Edits to a minibinder against a bacterial DUF1579 domain-containing protein

The target was a bacterial DUF1579 domain-containing protein.

Target sequence: METKAQREHIWLQQLLGDWTLTGECDMGPAQPASQTTGTEHVRGLGELWVVCEGQGEMPGNAGTGNMLMTLGYDTDKKKFVGSWAGSMMPGMFFYDGQLDAARKVLTLDTEGPSFTGDGTTAKYQDVITIKSKDERTLHSQTLQPDGGWKRFMTATYRRVK

Starting binder sequence: MPELRSVTPEELREIFAREGAPMWIVYQILRNAERNGVDEDDPMVKAARRTFERALRYVRSQR

Predicted starting complex, target first:
């Protein structure tokens, strides 16, 4: 049975194309200001999925990272779904996501190994915000013990074409 | 306790590759806290610091 793209799948198609990105990962005022830079190529897997292939600088000058993010929309569960993997770590993250009412902000919920290193899990979010046809941001955050979210990464993407 | 600035890129690569914790995220939490002046008594920051320092001590002990 062939599934036609719905409004949510079409929303994801705004991500298609080639992007440059800059991240806010300074090492402090005593070091040269380093603009974390990278690229992302986003292609379609049919009309229902996008595949985001990223490359960029690791923080602390720890070399080049490669990342793969896959996003779709599950019509039965009525939620965005996806995954993320990076060359710098052995774990994979799996997403469940929701758009806000303005259809500008996609919040991708996931979980993985806790930052305490004790074998428990922690909750994380990757939040995609559409600014314009040619600009979007991604920020990442983790759930604190007090129930608040702590942002630890922000990147701005600008379309190459 | 060592400051984040004293950690070499080579040490960071070794720390990031460790299993059991997402050390990339741990490091980013600490950098974010340092940049934004987050209270050092914040329980999340303290937990991330303990985890990072444990990993750093291990990496340095292998030399």
């Amino acid at each position: 049975m062939e599934t036609k793209a719905q409004r949510e799948h079409i929303w994801l198609q705004q991500l298609l194309g080639d992007w440059t990105l800059t991240g806010e990962c300074d090492m402090g005022p005593a070091q040269p200001a380093s603009q974390t830079t990278g690229t992302e190529h986003v292609r379609g897997l049919g009309e229902l999925w996008v595949v985001c292939e990223g490359q960029g600088e690791m923080p602390g000058n720890a070399g080049t990272g490669n990342m793969l993010m896959t996003l779709g929309y599950d019509t039965d569960k009525k939620k965005f779904v996806g995954s993320w993997a990076g060359s710098m770590m052995p774990g994979m993250f799996f997403y469940d996501g929701q758009l806000d009412a303005a259809r500008k902000v996609l919040t991708l919920d996931t979980e993985g190994p806790s930052f305490t290193g004790d074998g428990t899990t922690a909750k994380y979010q990757d939040v995609i915000t559409i600014k314009s046809k040619d600009e979007r941001t991604l920020h990442s955050q983790t759930l604190q013990p007090d129930g608040g979210w702590k942002r630890f990464m922000t990147a701005t993407y600008r379309r190459v074409k | 306790m060592p400051e984040l600035r004293s950690v070499t890129p080579e040490e960071l690569r070794e720390i990031f590759a460790r299993e059991g914790a997402p050390m990339w995220i741990v490091y980013q939490i600490l950098r974010n806290a340092e940049r934004n002046g987050v209270d050092e008594d914040d329980p999340m920051v303290k937990a991330a610091r303990r985890t990072f320092e444990r990993a750093l001590r291990y990496v340095r002990s292998q030399r």

All structures and outcomes described here were computed predictions, unverified by experiment.

The first mutant combined the binder edits A21->H and M44->N. A21 had grazed target P113 and S114, while M44 had rested against target F115 and K150. Predicted binding strength was far lower than for the starting design, which remained the template (the best design so far). The mutant could not be placed reliably. A short polar side chain may have been poor cover for target F115, although H21 could also have been responsible.

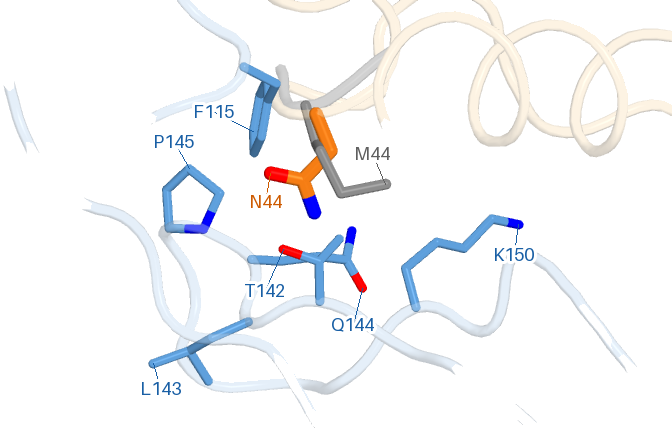
M44->N, overlaid on the template's pose near target F115 and K150, with the old side chain gray, the new one orange and target residues blue. Each close-up shows one of several predicted models, with close polar atoms joined by dashes; the discussion ignores those that don't recur across predictions.

R31->E and M44->L replaced an arginine at the edge of target P59 and G60 and the methionine against target F115 and K150. Recognition of the target was predicted to continue essentially unaltered, and the template was kept. L44 retained those partners and added target M27, while E31 hydrogen-bonded to target S34. Leucine, similar in size and also hydrophobic, apparently stood in for methionine.

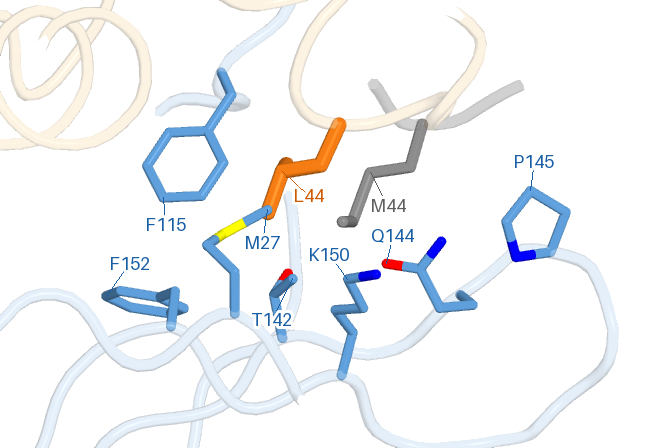
M44->L beside target M27, F115 and K150.

V26->L enlarged a side chain lying against target F115, and R35->F replaced one that skimmed target E24 and D26. Binding was likely to be much poorer, and no dependable pose emerged. Leucine may have crowded target F115, or phenylalanine may have suited the acidic neighbours less well than arginine.

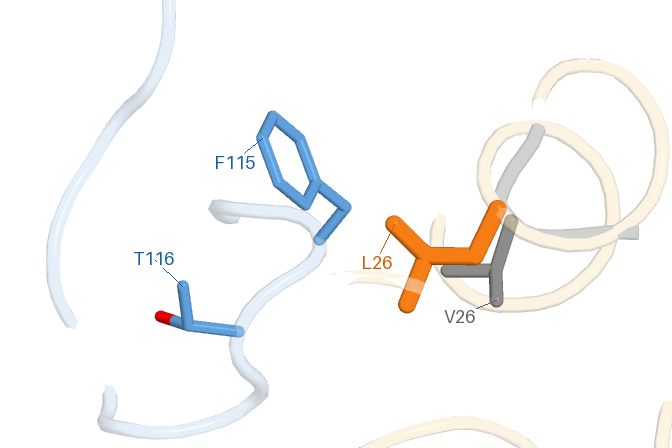
V26->L, overlaid on the template's pose near target F115 and T116.

The next mutant carried F16->V, V26->I and Q28->D. F16 had contacted target M58, P59 and A62, V26 target F115, and Q28 target P59 and F152. When these edits were introduced, predicted binding declined. The pose was uncertain, but lost hydrophobic bulk at 16, added bulk at 26 and a charge against nonpolar rings at 28 were all plausible causes.

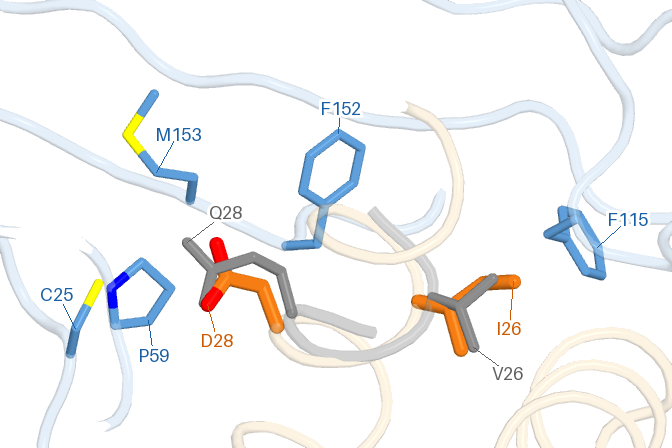
Q28->D and V26->I, overlaid on the template's pose near target P59, F115 and F152.

R13->F and I25->Y altered residues that met target A62 and target Y124 and F152, respectively. Computed binding strength fell far below the template's. No trustworthy complex was obtained. Tyrosine may have been too large for the space among the target's aromatic rings, though its effect was not separated from that of F13.

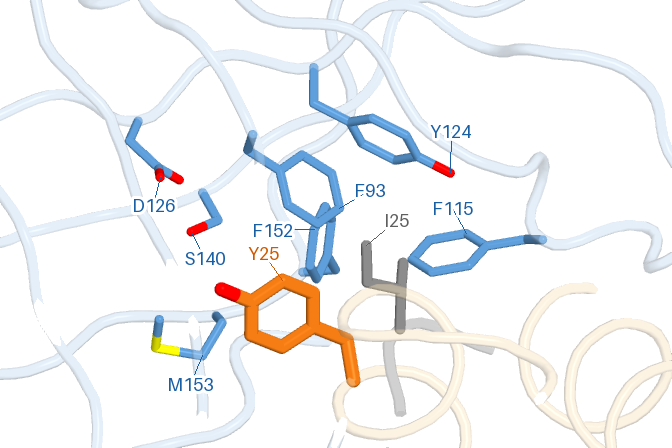
I25->Y among target F93, F115, Y124 and F152.

R13->F was also combined with W24->L and R31->I. R13 had touched target A62, W24 had lain against target M58 and M88, and R31 had brushed target P59 and G60. Recognition was predicted to deteriorate sharply, with no settled binding mode. Leucine probably covered the target methionines less fully than the broad indole ring, but the other edits may have contributed.

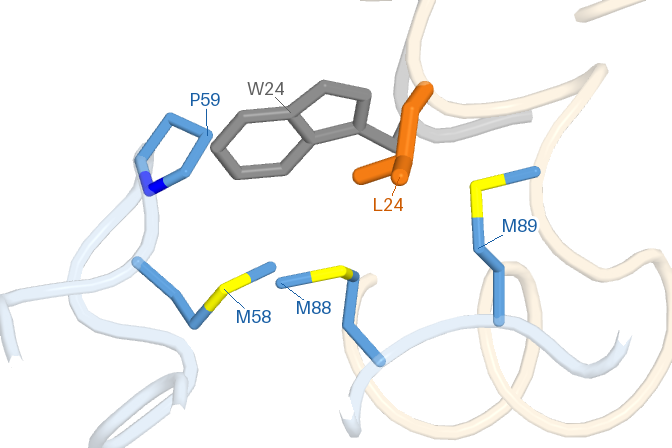
W24->L, overlaid on the template's pose near target M58, M88 and M89.

L12->W, V26->Y and Q28->M were made together. L12 had contacted target G60, V26 target F115, and Q28 target P59 and F152. Binding was expected to be far poorer. The binder's position was unresolved, so crowding by the large new rings at 12 and 26 was only a possible explanation.

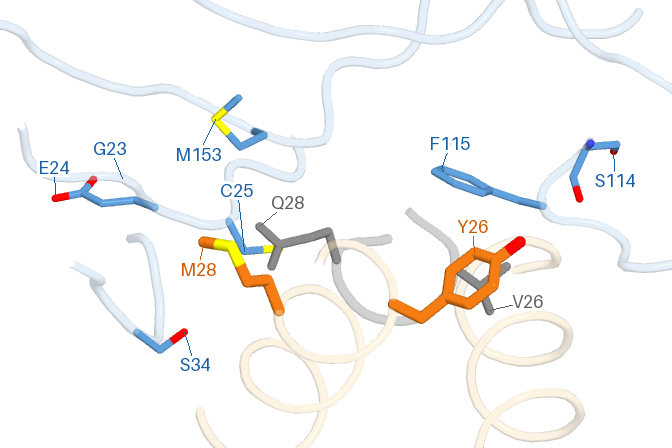
Q28->M and V26->Y with target C25, S114, F115 and M153.

Another mutant carried L12->R, E19->Y and D42->E. L12 had sat against target G60, E19 had scarcely reached target P90, and the loop residue D42 had no lasting target partner. With these edits, modelled binding declined, and no reliable contacts could be assigned. Exchanging a hydrophobic contact for a long charged side chain at 12 may have been costly.

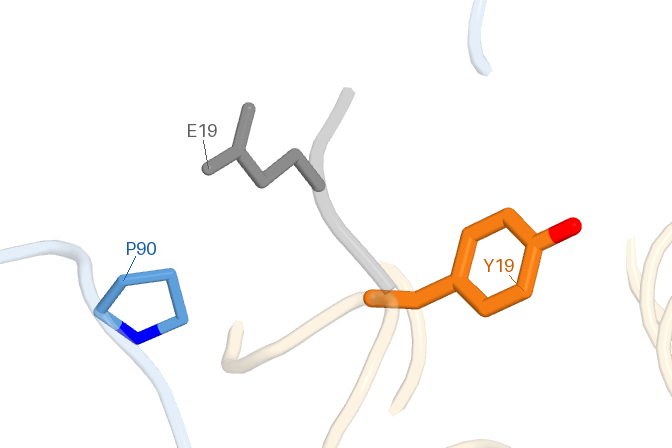
E19->Y, overlaid on the template's pose near target P90.

P22->R and R31->V both lay in the binder's third helix, where P22 had contacted target P113 and F115 and R31 had only grazed target P59 and G60. Predicted binding strength was far higher, and this mutant became the template. R22 stayed against target P113, V31 settled onto target P59, and the pose shifted. The backbone of V7 gained a hydrogen bond to target N61, L12 reached target A62 and F16 reached target M89, while R13 left target A62 and W24 left target M58. A compact nonpolar valine plausibly suited the target's proline ring, and replacing P22 may have let the helix reseat, but neither edit was tested alone.

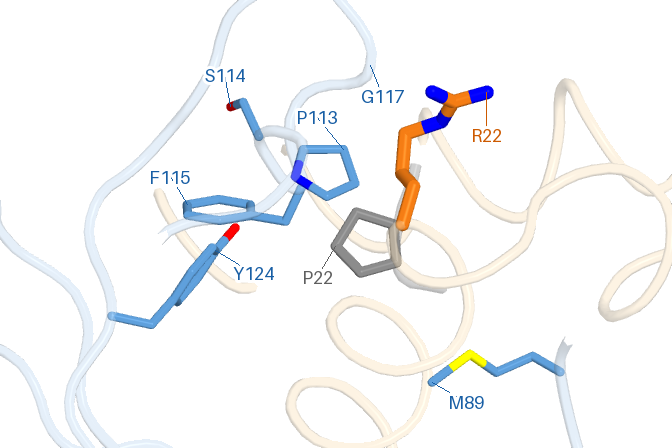
P22->R near target P113, S114 and F115.

On the new template, V7->I changed the loop residue whose backbone bonded to target N61, and A47->E changed a fourth-helix residue touching target F115. Recognition was predicted to deteriorate greatly. I7 had no steady target contact, E47 lay against target F115 and T116, F16 left target M89, and N36 lost a hydrogen bond to the backbone of target D26. Placing a carboxylate against a hydrophobic ring may have carried a desolvation cost, adding to these losses.

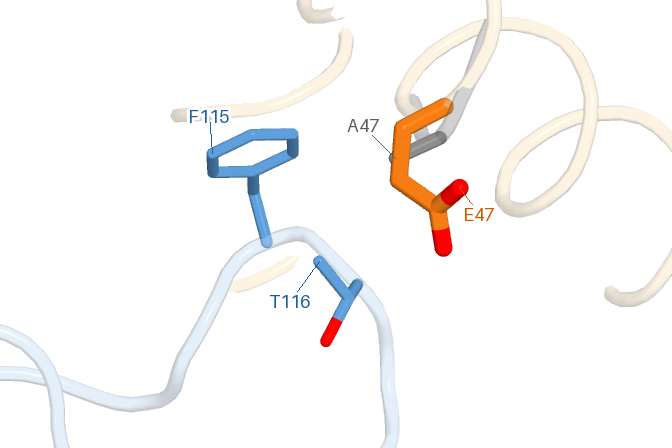
A47->E beside target F115 and T116.

F16->Y, V26->W and R35->Q followed. F16 had rested on target M88 and M89, V26 had met target F115, and R35 had skirted target G23, C25 and P59. Binding was likely to be much poorer, and the mutant found no convincing pose. Tryptophan may have been too bulky beside target F115, and the hydroxyl of Y16 may have been ill suited to the methionines.

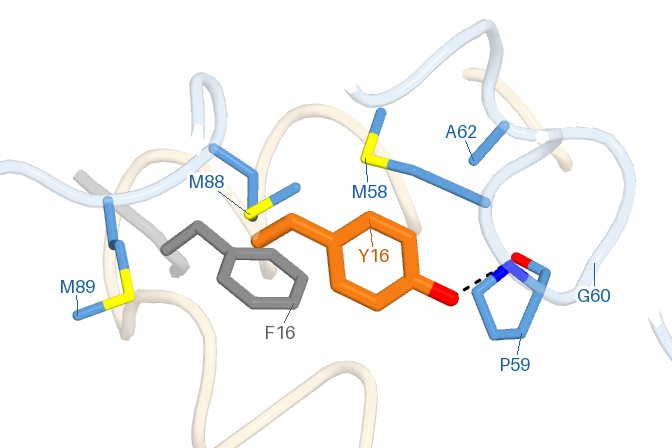
F16->Y near target M58, M88 and M89.

F16->M, R22->K and Y27->M were then combined. F16 had contacted target M88 and M89, R22 target P113, and Y27 target M58 and P59, with a hydrogen bond to the latter's backbone. Predicted binding held about steady, and the edits were not carried forward. M16 and K22 kept their predecessors' partners, and M27 still touched target P59, though the hydrogen bonds from binder positions 27 and 7 disappeared. Preserving nonpolar contact appeared to be enough here.

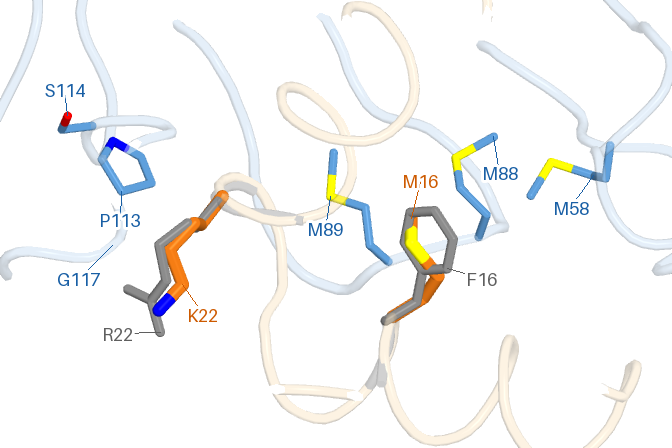
F16->M and R22->K with target M88, M89 and P113.

N36->D and T51->F replaced residues that hydrogen-bonded to the target backbone, N36 at target D26 and T51 at target F115 and T116. N36 had also touched target C25. Computed binding strength was lower than for the template. D36 only brushed target C25 and D26, and F51 leaned on target G117 without the former bonds. I25 also left target F152, and V7 and L12 lost contacts with target N61 and A62. Repulsion between the aspartates and loss of the hydroxyl at 51 were both plausible causes.

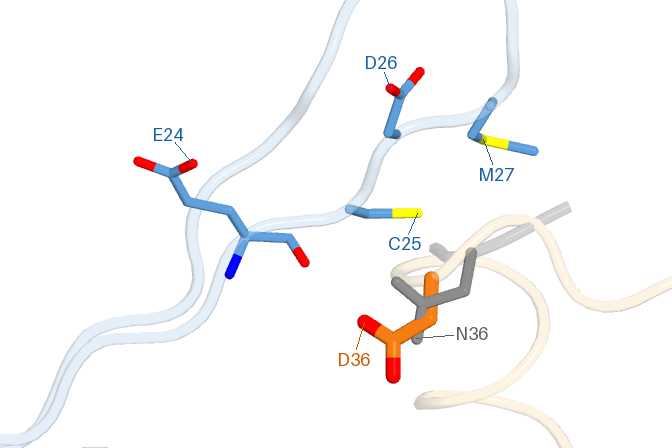
N36->D near target E24, C25 and D26.

V26->A, N32->Y and T51->S were introduced together. V26 had lain against target F115, N32 had touched target F152, and T51 had bonded to the backbone of target F115 and T116. Recognition was predicted to improve, and the mutant became the template. Y32 spread across target D26, R151, F152 and M153 and hydrogen-bonded to that aspartate. A26 only grazed target F115, while S51 kept the bond to its backbone. Among other adjustments, A21 reached target M89 as F16 left it, and W24 regained target M58. The broad tyrosine contact and extra room around target F115 may both have helped, but their contributions were not separated.

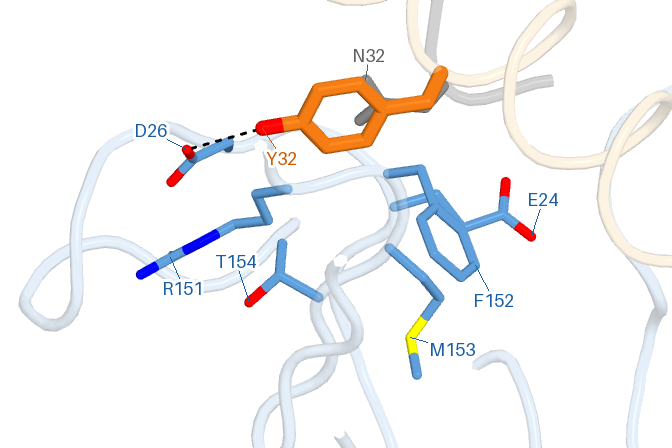
N32->Y among target D26, R151, F152 and M153.

Q28->T altered a residue against target F152, and E40->P a loop residue with no persistent target contact. Binding was likely to be comparable, so the template stood. T28 touched target F152 and M153, and D42 reached target K150, while Y27 left target A62 and both Y32 and N36 lost their hydrogen bonds to target D26. Either the gains offset the losses or those bonds contributed little.

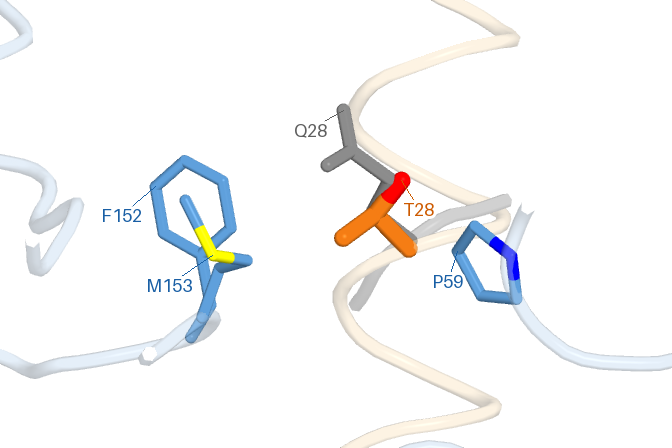
Q28->T near target P59, F152 and M153.

M44->W and A48->F enlarged fourth-helix residues that both contacted target F115, with M44 also touching target K150. When they were introduced, predicted binding declined steeply. No credible arrangement was found, and the added rings may have overfilled the space around target F115.

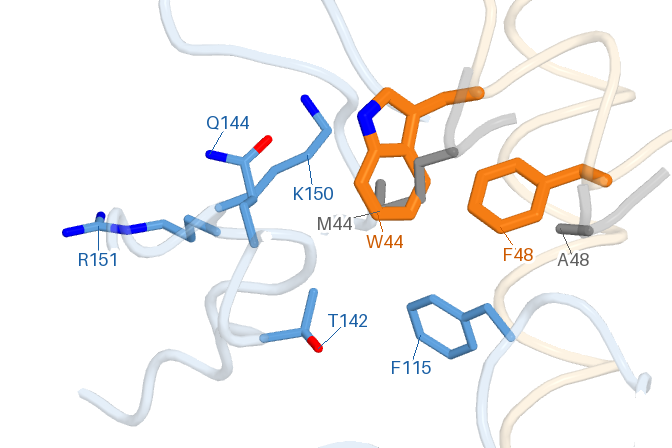
M44->W and A48->F with target F115, Q144 and K150.

A21->M changed a residue against target M89, F93 and P113, and N36->H changed one that touched target C25 and D26 and bonded to the latter's backbone. Predicted binding strength was about level with the template, which was retained. M21 extended its contacts to target G91 and M92, H36 hydrogen-bonded to target E24 instead, and Y32 lost its bond to target D26. Position 21 apparently had room for a flexible hydrophobic chain, although the pair brought no net benefit.

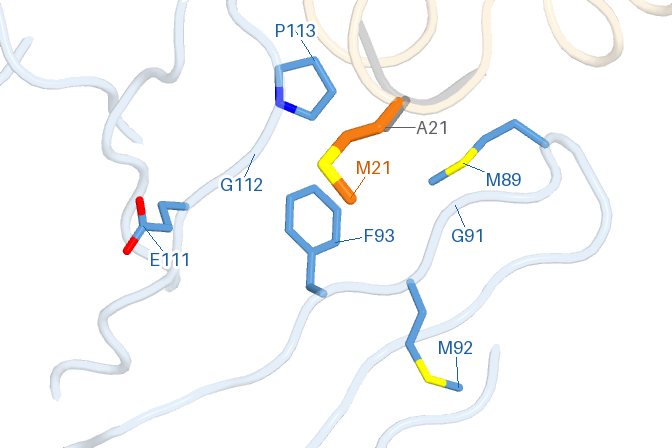
A21->M among target M89, G91, M92, F93 and P113.

The best design overall carried P22->R, V26->A, R31->V, N32->Y and T51->S. Its interface was modelled with confidence, and it was predicted to bind far better than the starting design.

Final binder sequence: MPELRSVTPEELREIFAREGARMWIAYQILVYAERNGVDEDDPMVKAARRSFERALRYVRSQR

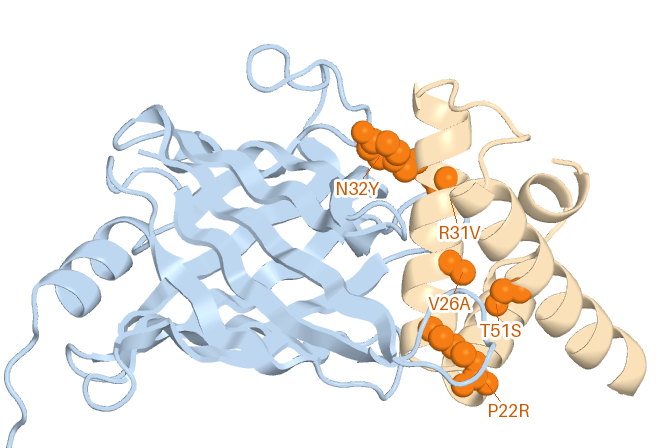
The whole final complex, with the target pale blue, the binder pale orange and side chains that differ from the start as orange spheres.

The predictions favored a largely hydrophobic interface carried by the binder's third helix, although every positional preference was inferred from combined edits. At its center were a broad aromatic, W24, against target M58, W84, M88 and M89, and the aliphatic I25 and I29 against target F115 and F152. Around them, the favored residues were arginine or lysine at 22 beside target P113, valine at 31 on target P59, and tyrosine at 32 across target D26 and R151 to M153. Phenylalanine or methionine served at 16, and alanine or methionine at 21. Near target F115, the predictions favored small residues at 26, 47 and 48, methionine or leucine at 44, and a small hydroxyl side chain at 51 to bond to the target backbone.

The clearest thing to avoid was added bulk around target F115, since every mutant that enlarged binder position 26, 48 or 51 had poorer predicted binding. Asparagine or tryptophan at 44, acids at 28, 36 or 47, leucine at 24 and tyrosine at 25 also appeared only in disfavored mutants. Hydrogen bonds to target D26, P59 and N61 seemed less essential, as some were lost with little predicted change.